# A minibinder against RuvC, swap by swap

The target is crossover junction endodeoxyribonuclease RuvC from unclassified Caldilineaceae, possibly a single domain of it: MSLVLGIDPGIARLGYGLVRERPDRSLGFVDCGVITTPADWDLEERLQEVNSDIGGLLDEHRPEAVAMEQLTFGSNSPTAFAVGCVCGVVMSNAAGRGMKVSLYAPAQVKQQLTGTGRADKQQMQQMVRLTLGLDAVPRPDDAADGLAVALCHLYRQKFRTVVFQQAGNPAR

The starting binder has 63 residues: MIEDLDVDELIERLLERGIINYRSRSGSAAQPWASLSEPRIRADFTPEDEERLAVLERKLRAR

In silico complex, binder last:
Amino acid sequence: MSLVLGIDPGIARLGYGLVRERPDRSLGFVDCGVITTPADWDLEERLQEVNSDIGGLLDEHRPEAVAMEQLTFGSNSPTAFAVGCVCGVVMSNAAGRGMKVSLYAPAQVKQQLTGTGRADKQQMQQMVRLTLGLDAVPRPDDAADGLAVALCHLYRQKFRTVVFQQAGNPAR
Amino acid sequence: MIEDLDVDELIERLLERGIINYRSRSGSAAQPWASLSEPRIRADFTPEDEERLAVLERKLRAR
Repeated sequence: MSLVLGIDPGIARLGYGLVRERPDRSLGFVDCGVITTPADWDLEERLQEVNSDIGGLLDEHRPEAVAMEQLTFGSNSPTAFAVGCVCGVVMSNAAGRGMKVSLYAPAQVKQQLTGTGRADKQQMQQMVRLTLGLDAVPRPDDAADGLAVALCHLYRQKFRTVVFQQAGNPAR
Repeated sequence: MIEDLDVDELIERLLERGIINYRSRSGSAAQPWASLSEPRIRADFTPEDEERLAVLERKLRAR
């Protein structure tokens, strides 16, 4: 049985979802949510808040792995920098607890959930709902995105076993 | 009226303020929005924010 924390990183809003693989290989919803920080706080205060909240979440659930959506680096914007800092906070907290972190590009998440790297938001959200056996699309969108990343990780592990040695390790 | 907003709209407006977190700790997949457990209240919390949170809590409990 595996428990995975999925992260949709952001400084103002960080989405997360927890998904487990049961002994019968079915995937189950555990938890989801959104961590926020006010836009008018200094960056270091916002990062301290994210650090505290992520640490608490990891301590509460003790997932075996953390899956996080990979940033697209190529922007010099202040937002890209701040989100990169958030990713560092997440990775540092996981490493301090002996948890592996896997990074997934946005297209990988879409491909794993829907069979296409070009799925729109509604298609992704419906696949999250259906895969987890939920009565409604999880909300807010940030939380659903966190769940999607966790699902991507669990699907990737199943198929990776067949071809892992040829392609090398997934993201570290 | 704040009382007329649905649960999803109340959650979104509170999250846009950046002054509370949101989480669903339902032990059932059918109840991902069962509670706003452990919201973090910040010093710039306004009376409107308080009303939104109170209305949201009432609507979640009625489900």

The site centres on a target strand running from F29 to T36, which pairs with the binder's first strand. The binder's first helix lies against target R13, R139 and P140, while its second helix faces target P38, D40, W41 and the acidic E49 and D53. All structures and outcomes here are model predictions, untested by experiment.

## The second helix and the paired strand

The first variant swaps I to M at position 41 and D to R at position 44, both in the binder's second helix. Predicted affinity increases. Where I41 has no stable contact, M41 rests against target P38, W41 and E49. Binder D44 sits near the like-charged target D40, whereas R44 forms a salt bridge with it. Better packing, relief of repulsion or both could be responsible, and both swaps carry forward.

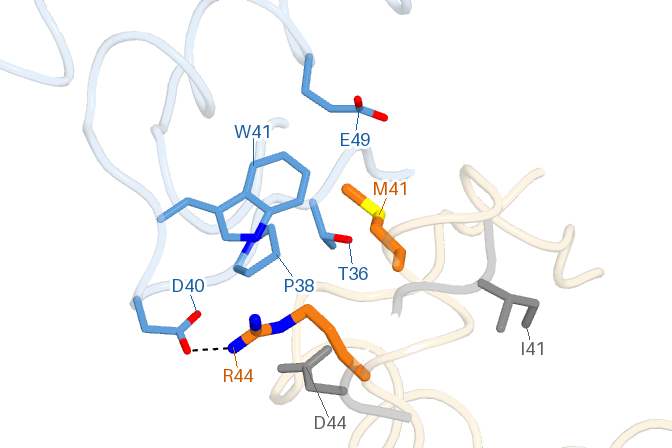
I to M at position 41 and D to R at position 44 near target P38, D40, W41 and E49, with old side chains gray, new ones orange and target residues blue. Dashes in these pictures mark polar contacts in a single prediction; only those that persist from model to model count as bonds in the text.

With Y to K at position 22 and M back to I at position 41, predicted affinity decreases sharply. In the best design so far, binder Y22 pairs its backbone with target V34 and leans on target P140. The variant cannot be placed reliably, so its contacts are unknown. A charge beside that proline may be costly, as may losing the methionine.

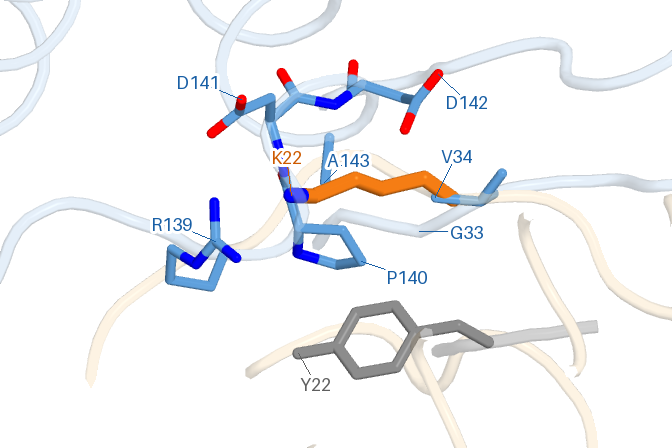
Y to K at position 22, overlaid on the earlier pose near target V34 and P140.

## The first helix and the start of the strand

Swapping E to Q at position 12, R to K at position 17 and I to T at position 20 brings a large decrease in predicted affinity. Binder E12 normally forms a salt bridge with target R13, binder R17 grazes target P38, and the loop backbone at I20 hydrogen-bonds to target T36. No dependable pose emerges, so losing the salt bridge is only one possible cause.

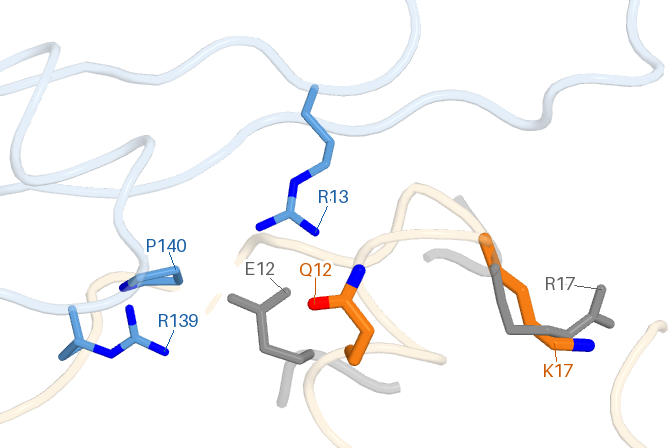
E to Q at position 12 and R to K at position 17, overlaid on the earlier pose near target R13, R139 and P140.

Next come N to K at position 21 and R to P at position 44. Predicted affinity decreases greatly. Binder N21 lies against target I35 and hydrogen-bonds to target D53 and the T36 backbone; lysine trades this for salt bridges with target E49 and D53. Proline gives up the bridge to target D40 and may distort the second helix, since binder R40 and M41 both lose their packing against target W41.

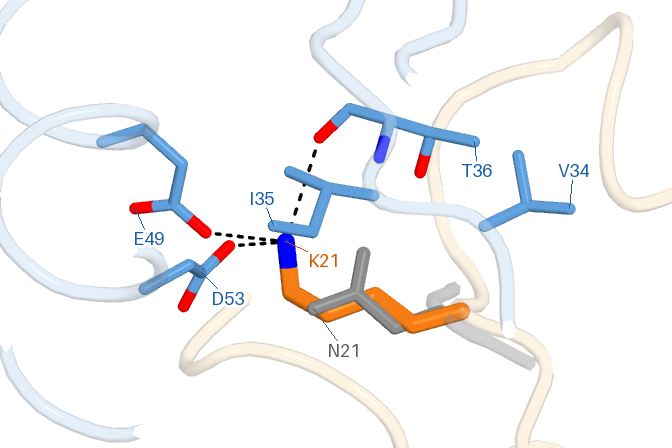
N to K at position 21 beside target I35, T36, E49 and D53.

For L to R at position 15 with N to I at position 21, predicted affinity decreases steeply. Binder L15 nestles among target R13, V34, T36 and P140, where arginine would bring like charges together. Isoleucine cannot make the side-chain hydrogen bonds of N21. Both explanations are tentative, because the variant's placement is uncertain.

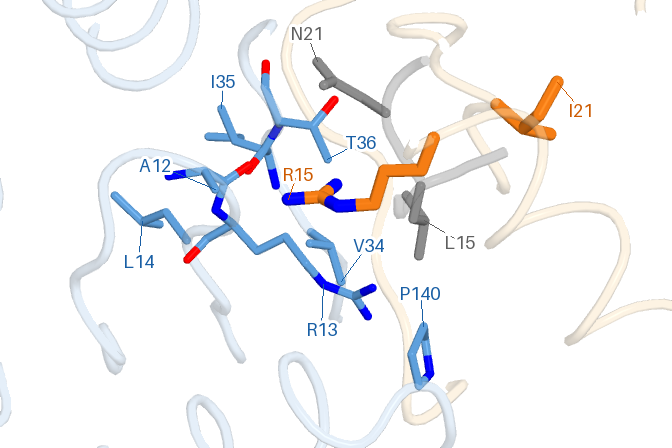
L to R at position 15 and N to I at position 21, overlaid on the earlier pose near target R13, I35, T36 and P140.

## The far end of the strand

Changing R to M at position 23 and S to D at position 24 decreases predicted affinity. Binder R23 forms salt bridges with target D31 and E60 and a hydrogen bond with target Y16, while methionine only brushes this area. D24 keeps the backbone pairing with target C32 but adds negative charge near an acidic patch. A new bridge from binder R25 to target D31 apparently fails to compensate.

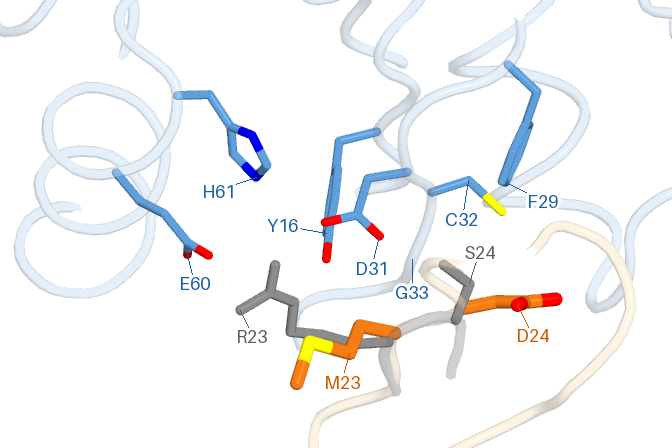
R to M at position 23 and S to D at position 24 near target Y16, D31, C32 and E60.

A variant with R to V at position 23 and G to I at position 27 shows a large decrease in predicted affinity. It has no trustworthy pose. Valine cannot supply the arginine's salt bridges, and isoleucine may strain the binder loop where glycine skims target F29.

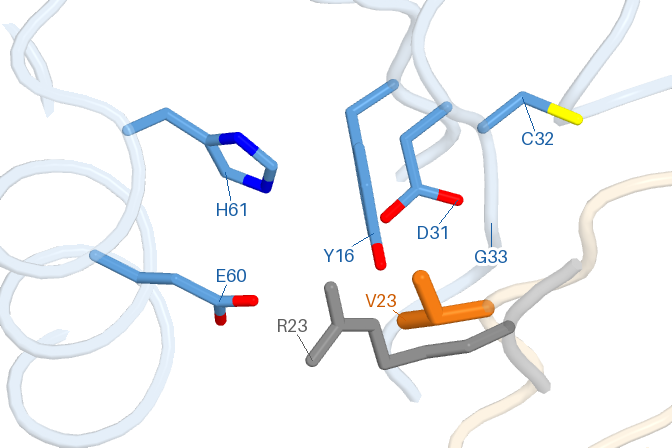
R to V at position 23, overlaid on the earlier pose near target Y16, D31 and E60.

## The first helix and the loops

When L goes to S at position 15 and I to V at position 19, predicted affinity decreases strongly. Serine is probably too small and polar to replace the leucine against target V34 and P140. Binder I19 makes only glancing contact with target T36, but could support the binder's fold. The modelled complex is too uncertain to tell these effects apart.

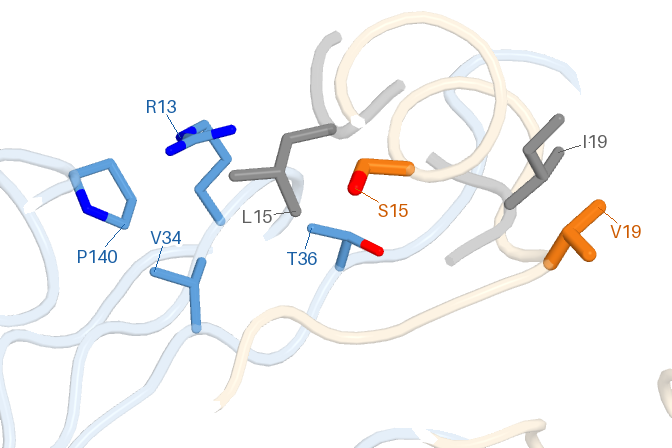
L to S at position 15 and I to V at position 19 near target R13, V34, T36 and P140.

The swaps E to Y at position 16 and R to H at position 17 produce a steep decrease in predicted affinity. The original helix residues only graze target R13 and P38, respectively, and the variant has no reliable placement. The contacts do not explain this result.

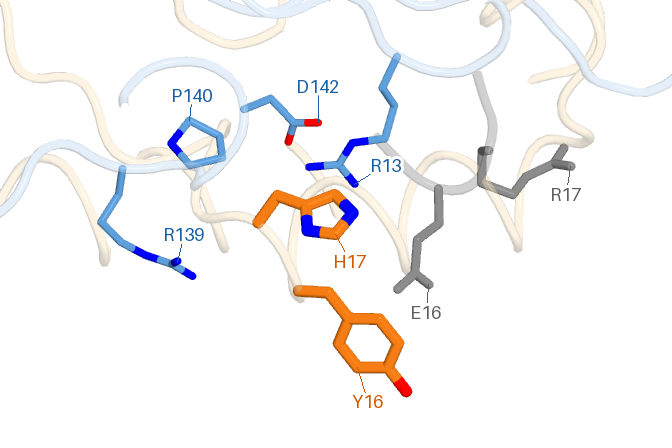
E to Y at position 16 and R to H at position 17, overlaid on the earlier pose near target R13, R139 and D142.

Another variant combines L to S at position 15, A to L at position 30 and E to P at position 38. Predicted affinity decreases greatly. Binder S15 hydrogen-bonds to target R13 in place of the leucine's broad packing. In the binder's loops, L30 gains contact with target R139, and proline removes a like charge near target E49. These apparent gains may be outweighed by the lost packing and by broken salt bridges from binder E12 to target R13 and binder R44 to target D40.

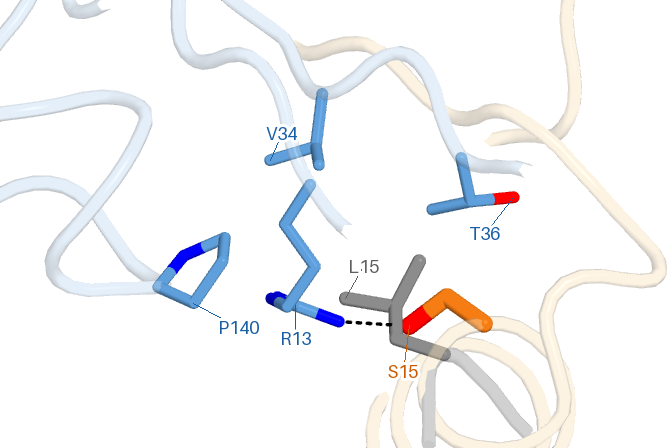
L to S at position 15 among target R13, V34, T36 and P140.

## Around the target's acidic helix

With S to N at position 24, S to R at position 35 and R to Y at position 44, predicted affinity increases. Binder N24 keeps the backbone pairing with target C32 and adds packing there. Unlike S35, which has no lasting contact, R35 bridges to target E49 and D53 and hydrogen-bonds to the target T36 backbone. Y44 exchanges the salt bridge with target D40 for a hydrogen bond and lies against target P38, D40 and W41, a surface suited to an aromatic ring. Binder M41 loses touch with target E49. No swap can be credited alone, and all three enter the best design so far.

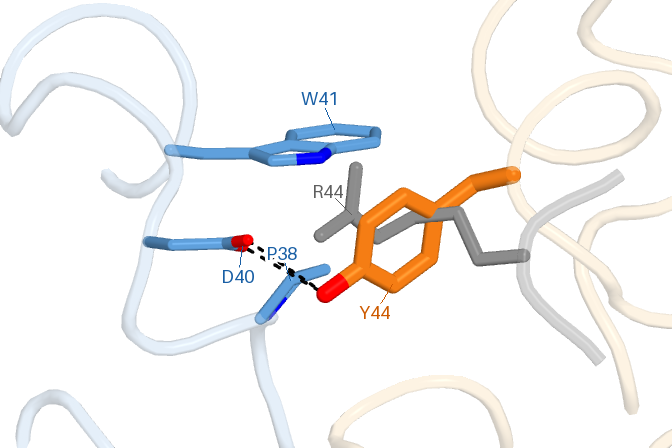
R to Y at position 44 beside target P38, D40 and W41.

Swapping I to R at position 20 and E to S at position 38 sharply decreases predicted affinity. Binder I20 contacts target T36 through its backbone, and serine should ease the repulsion between binder E38 and target E49. The old contacts therefore offer little explanation, and new ones cannot be assigned with confidence.

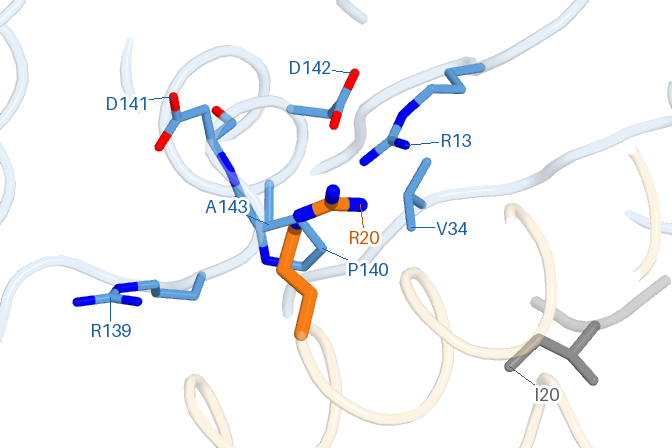
I to R at position 20, overlaid on the earlier pose near target R13, V34 and P140.

After R to Y at position 23 and R to A at position 35, predicted affinity decreases by a wide margin. Binder Y23 rests on target Y16 but lacks the bridges to target D31 and E60, while A35 lets go of target T36, E49 and D53. The second helix also sheds contacts with target P38, W41 and E45. Removing positive charge from both acidic patches is a plausible cause.

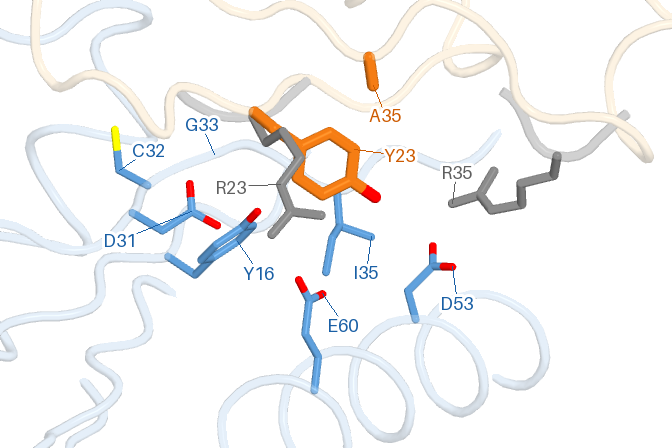
R to Y at position 23 and R to A at position 35 near target Y16, D31, D53 and E60.

## The central strand and neighbouring loops

The next variant carries Y to I at position 22 and A to P at position 30, and predicted affinity increases. Binder I22 preserves the backbone pairing with target V34 and the packing against target P140. P30 lightly touches target R139, where alanine has no steady contact, and binder R25 stops packing against target D31. These small changes explain little; isoleucine's preference for strands or a stiffer loop may help. Both swaps are kept.

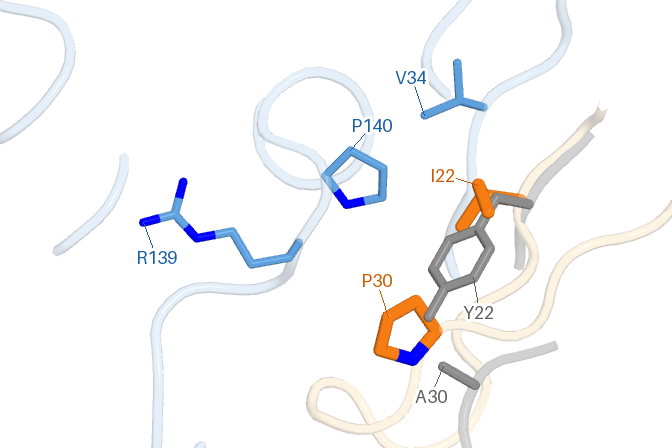
Y to I at position 22 and A to P at position 30 near target V34, R139 and P140.

Combining I to R at position 11, G to D at position 18 and N to P at position 21 gives a large decrease in predicted affinity. Binder I11 skims target P140, and binder G18 and N21 both hydrogen-bond to target T36. Proline lacks the asparagine's polar side chain and could disrupt the strand, while aspartate may disturb the preceding loop. Without a dependable pose, this remains conjecture.

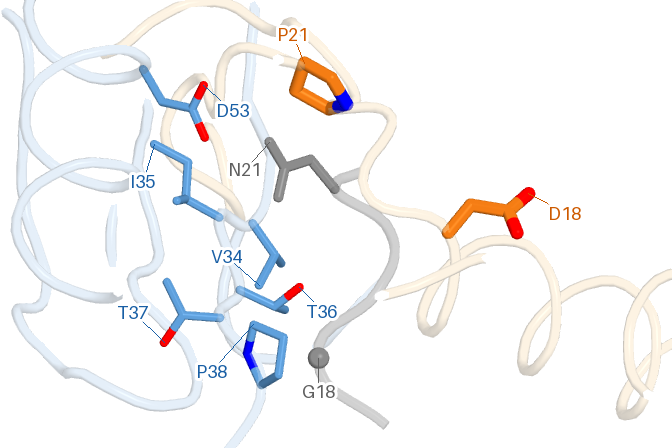
G to D at position 18 and N to P at position 21, overlaid on the earlier pose near target I35, T36 and D53.

With R to Q at position 35 and E to R at position 38, predicted affinity decreases. Binder Q35 loses the arginine's contacts, while R38 replaces an unfavorable charge and takes over the salt bridges to target E49 and D53. It does not recover the hydrogen bond to the target T36 backbone, which suggests that the arginine's location matters as well as its charge.

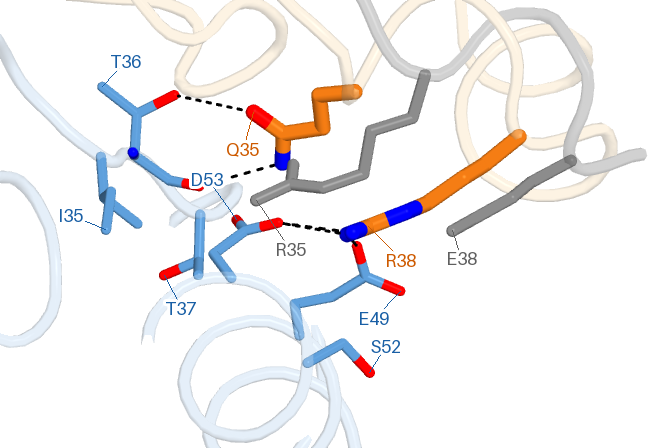
R to Q at position 35 and E to R at position 38 near target T36, E49 and D53.

## The whole interface

The best design overall carries I22, N24, P30, R35, M41 and Y44, with a large increase in predicted affinity over the start: MIEDLDVDELIERLLERGIINIRNRSGSAPQPWARLSEPRMRAYFTPEDEERLAVLERKLRAR

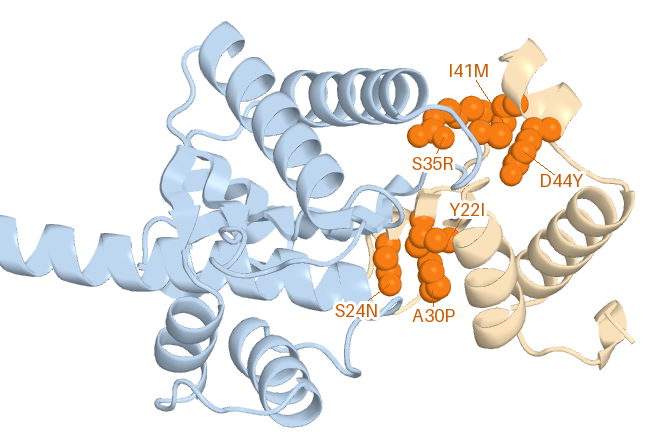
The final complex, with the target pale blue, the binder pale orange and side chains that differ from the start as orange spheres.

The predictions favor a binder strand that pairs with target V34 and C32 through positions 22 and 24. Along it, they prefer asparagine at 21 for hydrogen bonds to target T36 and D53, a hydrophobic side chain at 22 against target P140, arginine at 23 for target D31 and E60, and a neutral polar residue at 24.

On one flank, they favor binder L15 against target R13, T36 and P140, with binder E12 pairing with that arginine. On the other, they favor binder R35 facing target E49 and D53, and bulky side chains such as M41 and Y44 covering target P38 and W41.

Because every variant combines swaps, these individual preferences are inferences. They argue against charged or small polar residues at binder position 15, lysine at 22, proline in the paired strand or second helix, and replacing N21, R23 or R35. Positions 16 to 20 also call for caution despite their sparse side-chain contacts, and a new salt bridge does not guarantee higher predicted affinity when packing or hydrogen bonds are lost along with it.